The target is the bacterial peptide methionine sulfoxide reductase MsrA.

Target sequence: MKIFSTIVLFGMFAIGCSPTPAQKLESESGQQIESAESTHETGTQTAKTDASEGDNAAKDKDMNLETATFGGGCFWCTEAVFLALEGVDSVLPGYMGGHIENPTYEQVCAKTTGHAEVIQIKFDPEKISYEDLLFIFFKTHDPTTLNRQGNDVGPQYRSAVFYHNDAQKASADSIIKKIDEAKVYSDPIVTEVTEAATMYVAEDYHVNYFAKNPENQYCRAFIPGKIEKLKKLFGDKLKSQYKK

Starting minibinder: MSEAERRERQLEAAMRRLRRRLARVRRRHGLNSVDMIVLLFFFLENVEAGDDYTITYADLDRIEAEFFANLAAH

The two are predicted to dock like this:
Amino acid sequence: MKIFSTIVLFGMFAIGCSPTPAQKLESESGQQIESAESTHETGTQTAKTDASEGDNAAKDKDMNLETATFGGGCFWCTEAVFLALEGVDSVLPGYMGGHIENPTYEQVCAKTTGHAEVIQIKFDPEKISYEDLLFIFFKTHDPTTLNRQGNDVGPQYRSAVFYHNDAQKASADSIIKKIDEAKVYSDPIVTEVTEAATMYVAEDYHVNYFAKNPENQYCRAFIPGKIEKLKKLFGDKLKSQYKK
Amino acid sequence: MSEAERRERQLEAAMRRLRRRLARVRRRHGLNSVDMIVLLFFFLENVEAGDDYTITYADLDRIEAEFFANLAAH
């Protein structure tokens, strides 16, 4: 059994940390999304926004968010991990890094598109750093197996960091190099580090999949163990519903 | 005291020893945040608590020495 929980609460290991939790316990945003069904265009119409609404404060808040994109195996599992973290505003599952435009889940599962299953994260860097996200990413999947994650075999399950700027590339390269030099794993890290490409958002039923399908046998086999690991490693960085 | 409560106290003691070691190593070697993340990874992958959650100081000494020996080989 590995020892986990209290170490992460060392704030001084985390980069830079400001101590104060922004006090803001806003509501958890419910979300009442109802989808229109037509299988395809959900990415949709964001329709209705009164352009002159003047919610500049909301836009300013959104403009303070940064984007991270990771492939760490099945995106249901990766999605569940990052949705639990304080400072993560949203997580979207999708496909990236392949050669087929607008792929379907079935095409990606056929292993012929070159895409990874990824999650794309919007996060508040004042609450959680990109390096904290990298730490959680590497700690919650196996980054040493080429084109697979455990029993999930195929290029869609590869370990990948899709960086969105030079600073993200530098952080990923530096952490990977140091992990390998220290021989943290018994095999070298094989994670692909490459520039982010077009994000093809996955079909709507994949979004927030574990919360919608808690009885799914695959999810039940793998996701609770990852969440328990998060609670033990990152207790103070979890959203309040996970801190019990 | 239940067995679960005893194990939790033993885990907390193990975690305090590990935390003190990591803080000492950070100060002694002037490690920055990325180095500390990697050091934490190394300890987490190499420390094993047995069924009684015991981590000895000898275990911590060995893991620390191995970390820096690995770095010196590069």

All structures and changes in binding described here are predictions, not measurements.

Q: Would you expect N46R to destabilise the binder–target complex?

A: No, the complex is predicted to be greatly stabilised. Asn46, on the binder's second helix, has no steady partner, whereas Arg46 hydrogen-bonds to the backbone of target Lys183 and Val184, probably thanks to its longer reach. The binder shifts, and its Glu48 gains a salt bridge with target Lys139. This variant becomes the running best.

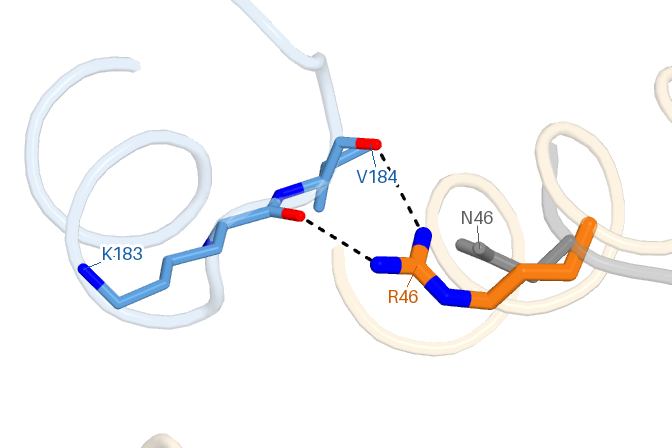
N46R beside target Lys183 and Val184, with the old side chain gray, the new one orange and target residues blue. The close-ups each come from a single predicted structure, whose polar contacts are dashed; the discussion ignores those that don't recur across predictions.

Q: Is D35T+N70E an improvement on the running best?

A: No, it is predicted to be far worse. Before the edits, binder Asp35 forms a salt bridge with target Lys178, and Asn70, on the third helix, hydrogen-bonds to the backbone of target Ala182. The variant cannot be placed reliably, so its contacts are unknown, and neither edit can be blamed alone.

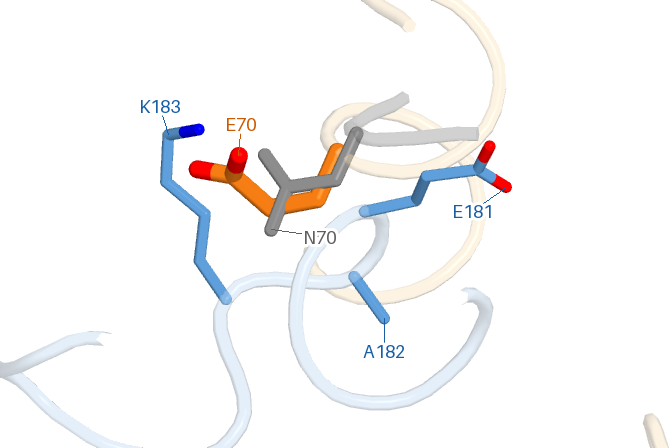
N70E beside target Glu181, Ala182 and Lys183.

Q: Does F41V+R46M weaken binding?

A: Yes, predicted binding falls sharply. On the binder's second helix, the smaller Val41 loses target Phe138 and Ile179, while Met46 cannot make arginine's hydrogen bonds. The binder moves, and its Phe42 leaves target Ala182 and Lys183. This step does not separate the two edits.

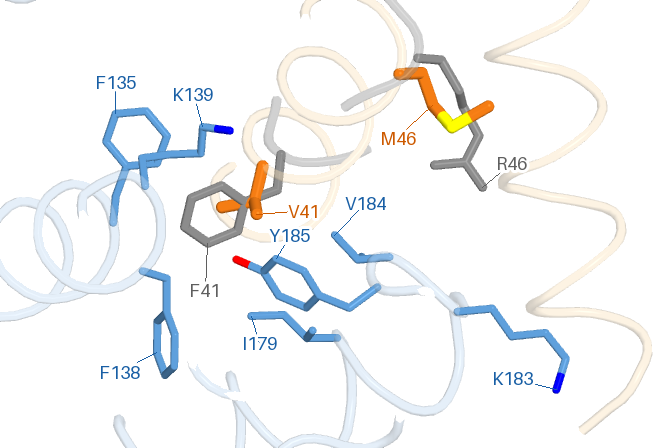
F41V+R46M with target Phe135, Phe138, Ile179, Lys183 and Val184.

Q: Suppose L44F were present. Would this be a poorer binder?

A: No, it is modelled as a better one. Like leucine, Phe44 on the second helix lies against target Lys139 and Leu233, but it also reaches Lys229, and this wider coverage may be what helps. The binder resettles, bringing its Val34 and Val38 onto target Phe135, though its Glu48 loses the bridge to Lys139. The edit is carried forward.

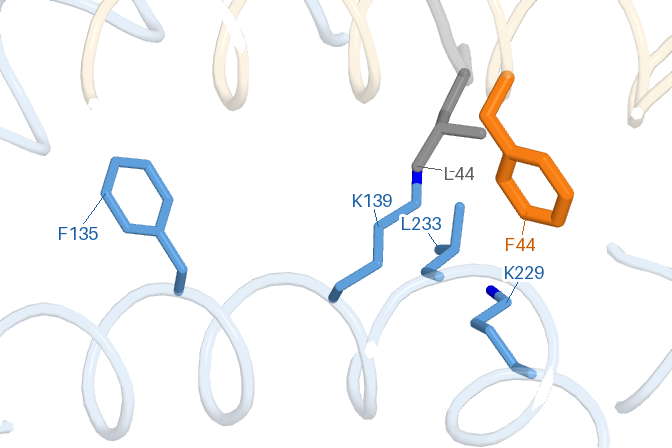
L44F among target Phe135, Lys139, Lys229 and Leu233.

Q: Would you expect L11I+I37T to destabilise the complex?

A: No, the prediction is a more stable complex. Binder residue 11, on the first helix, still touches target Lys232, and residue 37, on the second, still touches target Phe135. Binder Leu71 picks up target Glu181, but the contacts do not clearly explain the gain. Both edits join the running best.

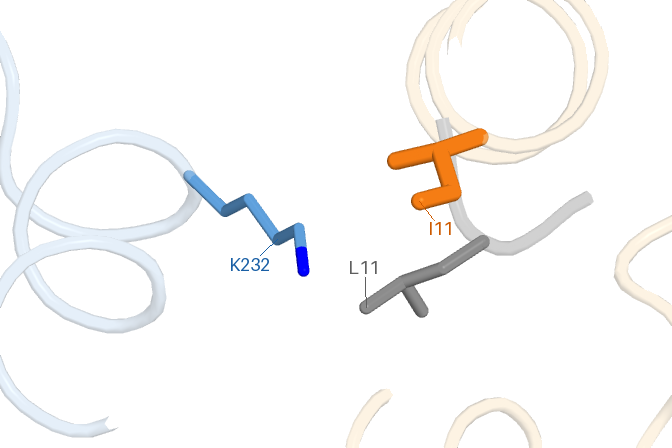
L11I next to target Lys232.

Q: Is F67Y predicted to improve on the running best?

A: No, the two are roughly equal. Either ring on the third helix rests on target Ala182, so the added hydroxyl seems to matter little. Binder Arg19 gains a hydrogen bond to the backbone of target Leu233, without evident benefit. Phe67 stays.

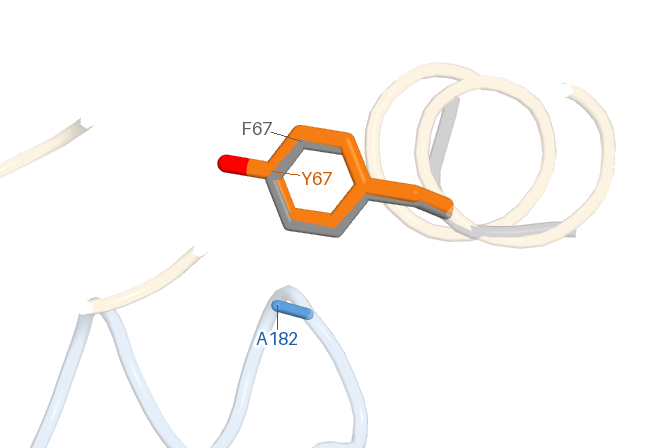
F67Y next to target Ala182.

Q: Does F67L weaken binding?

A: Yes, computed binding is much weaker. Leu67 only grazes target Ala182, and binder Leu71 loses target Glu181, although the Arg19 hydrogen bond appears again. Since tyrosine is tolerated here, reaching the small alanine probably takes an aromatic ring.

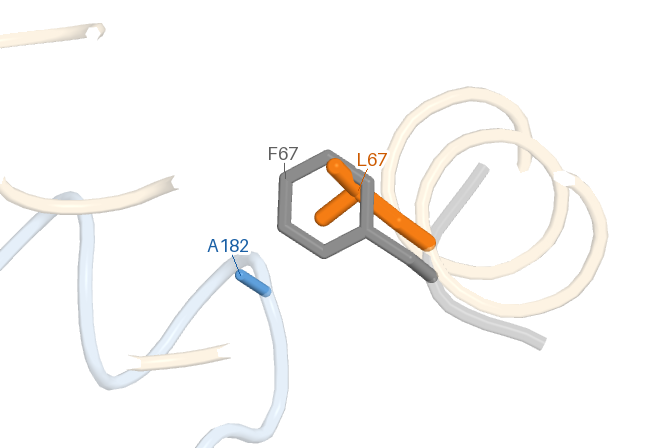
F67L next to target Ala182.

Q: Suppose F44Y were present. Would binding suffer?

A: No, it is expected to be about as good as before. Tyr44 keeps phenylalanine's contacts with target Lys139, Lys229, Lys232 and Leu233, suggesting that either ring suits their hydrocarbon portions. Binder Leu71 slips off target Glu181, and the edit is not kept.

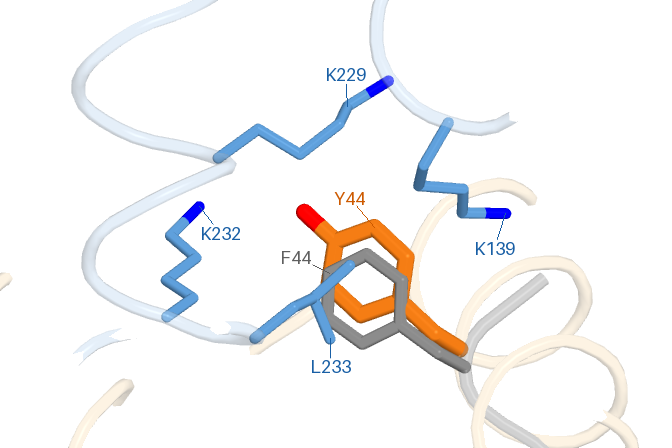
F44Y among target Lys139, Lys229, Lys232 and Leu233.

Q: Would you expect R46E to destabilise the complex?

A: Yes, it is predicted to do so severely. The hydrogen bonds to target Lys183 and Val184 vanish, and Glu46 finds no lasting partner, plausibly because it cannot donate hydrogen bonds to backbone carbonyls. The binder shifts, pulling its Val34 and Val38 off target Phe135.

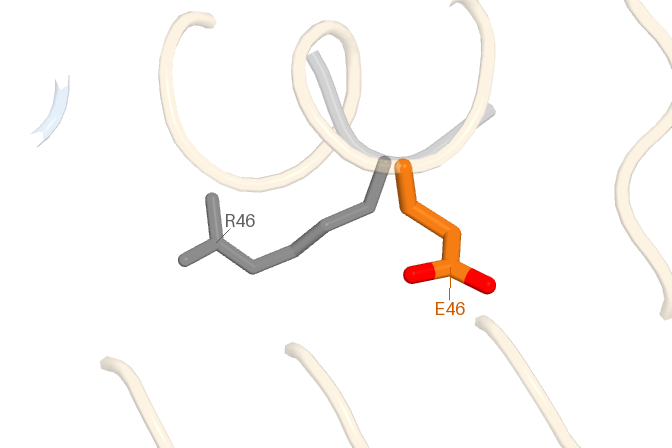
R46E, with the old binder laid onto the new pose and no target residue near enough to draw.

Q: Is V34I an improvement on the running best?

A: No, the prediction is roughly level. Early in the second helix, Ile34 keeps valine's contacts with target Phe135 and Lys178 and adds Glu131 and Ile175. Touching more of the target brings no clear gain, so Val34 stays.

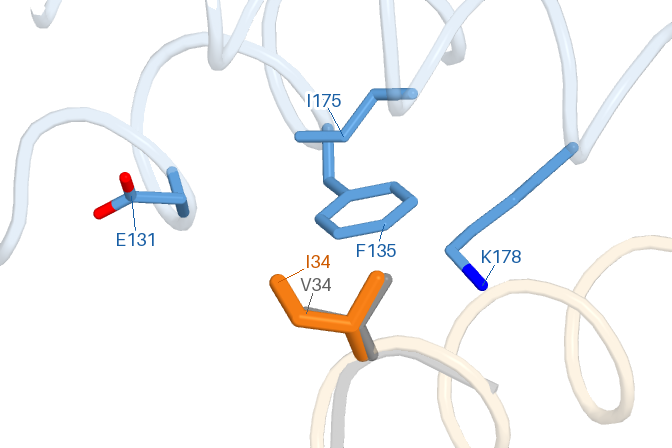
V34I among target Glu131, Phe135, Ile175 and Lys178.

Q: Does L40T+F41L weaken binding?

A: No, modelled binding looks unaffected. Binder residue 40 trades target Leu233 for Phe135. Binder Leu41 retains target Phe135 and Lys139 while exchanging Val184 and Phe234 for Phe138 and Ile179. This largely hydrophobic surface seems to accept more than one arrangement. Neither edit is kept.

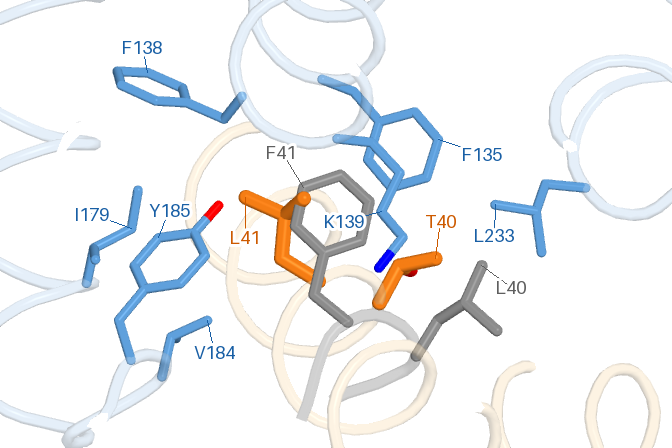
L40T+F41L with target Phe135, Phe138, Lys139, Ile179 and Leu233.

Q: Suppose L40M+F42S were present. Would this be a poorer binder?

A: Yes, a far poorer one is predicted. Binder Phe42 covers target Ala182, Lys183 and Val184, whereas the small, polar Ser42 makes no stable contact. Binder residue 40 moves from target Leu233 to Phe135 as the pose changes. Losing the ring is the likelier cause, though it is not tested alone.

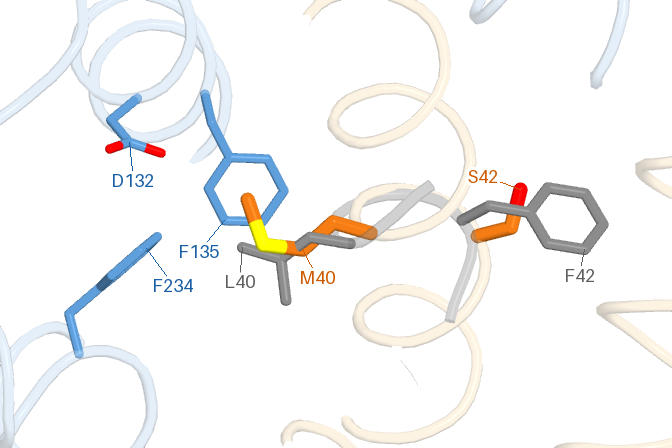
L40M+F42S with target Asp132, Phe135 and Phe234, the old binder laid onto the new pose.

Q: Would you expect F44E+N70Y to destabilise the complex?

A: Yes, computed stability drops steeply. Binder Glu44 forms a salt bridge with target Lys139 but loses the ring's contacts with Lys229 and Lys232. Binder Tyr70 gives up the backbone hydrogen bond to target Ala182 for one to Glu181, and the binder is displaced. Either edit could contribute.

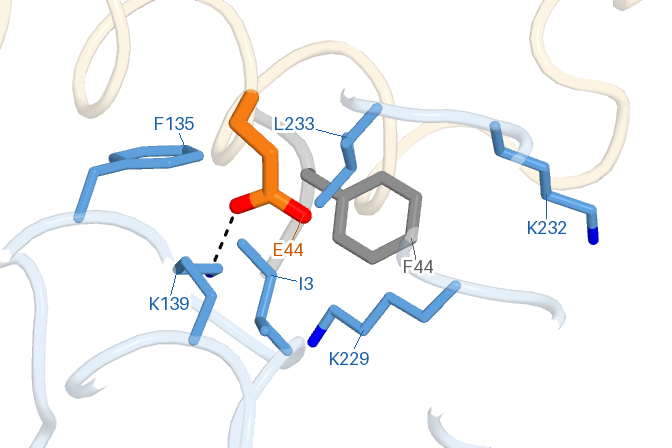
F44E with target Phe135, Lys139, Lys229, Lys232 and Leu233.

Q: Is F44D+H74F predicted to improve on the running best?

A: No, it comes out about equal. Binder Asp44 loses target Lys229 but forms salt bridges with Lys139 and Lys232, which may make up for the missing ring. At the binder's tail, Phe74 touches target Glu181 as histidine does. The edits could mask each other's effects, and neither is carried forward.

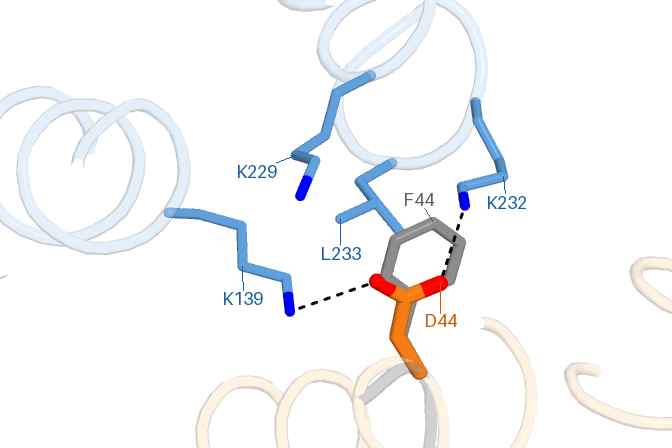
F44D among target Lys139, Lys229, Lys232 and Leu233.

Q: Does H74N weaken binding?

A: No, predicted binding hardly changes. Asn74 stays against target Glu181 and adds a hydrogen bond to its backbone, while binder Arg19 bonds to the backbone of target Leu233. The chain end may be too mobile to contribute much. His74 stays.

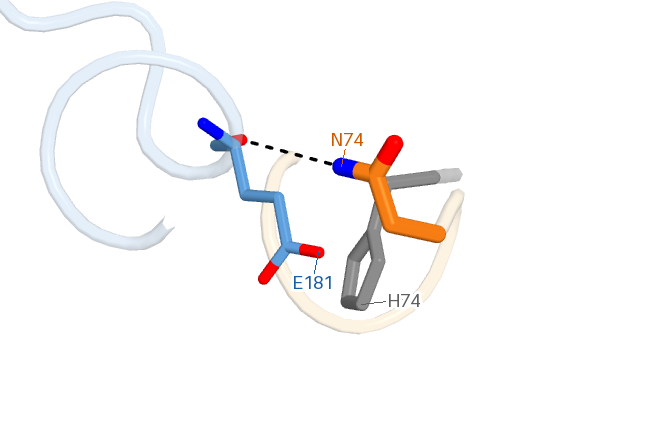
H74N next to target Glu181.

Q: Suppose N70Y alone were present. Would this be a poorer binder?

A: Yes, it is modelled as a poorer one. The bulky Tyr70 leaves target Ala182 and Lys183 for Lys178 and Glu181, and its hydrogen bond to Glu181 apparently cannot replace asparagine's to the Ala182 backbone. Binder Val34 and Val38 slide off target Phe135. The loss is smaller than with F44E+N70Y, suggesting that Glu44 adds a cost in that pair.

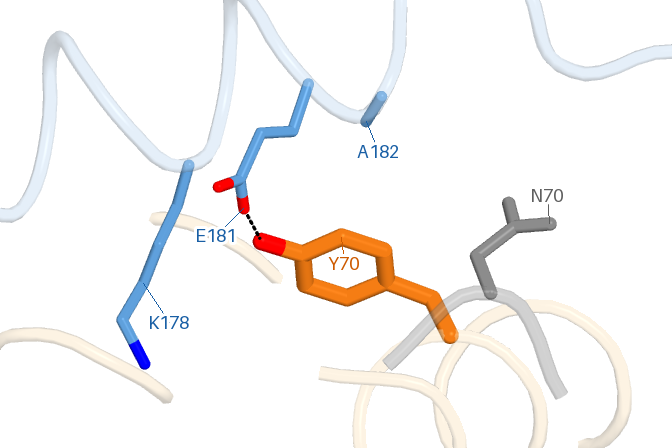
N70Y with target Lys178, Glu181 and Ala182, the old binder laid onto the new pose.

Q: Would you expect F41V alone to destabilise the complex?

A: No, predicted stability stays about the same. Binder Val41 keeps target Phe135 but loses Lys139, Val184 and Phe234, so the ring appears dispensable. This points to R46M as the main problem in F41V+R46M, although that pair is tested on an earlier running best. Phe41 stays.

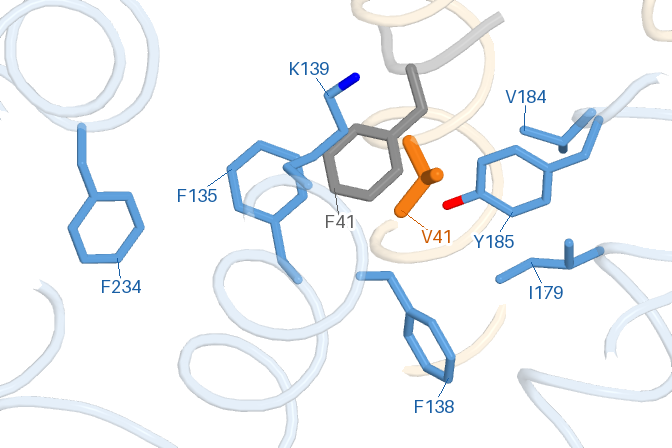
F41V with target Phe135, Lys139, Val184 and Phe234.

The best design overall carries L11I+I37T+L44F+N46R and is predicted to bind far better than the start.

Final sequence: MSEAERRERQIEAAMRRLRRRLARVRRRHGLNSVDMTVLLFFFFERVEAGDDYTITYADLDRIEAEFFANLAAH

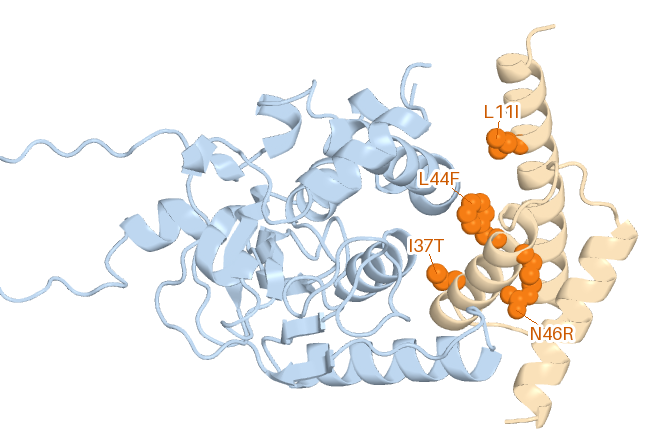
The final complex, with the target pale blue, the binder pale orange and side chains that differ from the start as orange spheres.

The predictions favor a binder that grips target Ala182, Lys183 and Val184, where a helix runs into a loop. Binder Arg46 and Asn70 hydrogen-bond to that backbone, position 67 does best with an aromatic ring against Ala182, and Phe42 probably supplies important packing. Facing the target's lysine-rich patch around Leu233, binder position 44 fares better with phenylalanine or tyrosine than with leucine, and aspartate may also serve. Binder Ile11 and Thr37 are favored as a pair. Salt bridges join binder Asp35, Glu45 and Glu48 to target Lys178, Lys139 and Lys229 respectively, though none is tested alone.

Binder positions 34, 41 and 74 look tolerant, as does 40 in one pairing, and new contacts there bring no predicted gain. The changes to avoid are those that loosen the hold on the target's helix end and loop: a side chain at 46 that cannot donate hydrogen bonds, leucine at 67, tyrosine at 70 and, probably, a small polar residue at 42.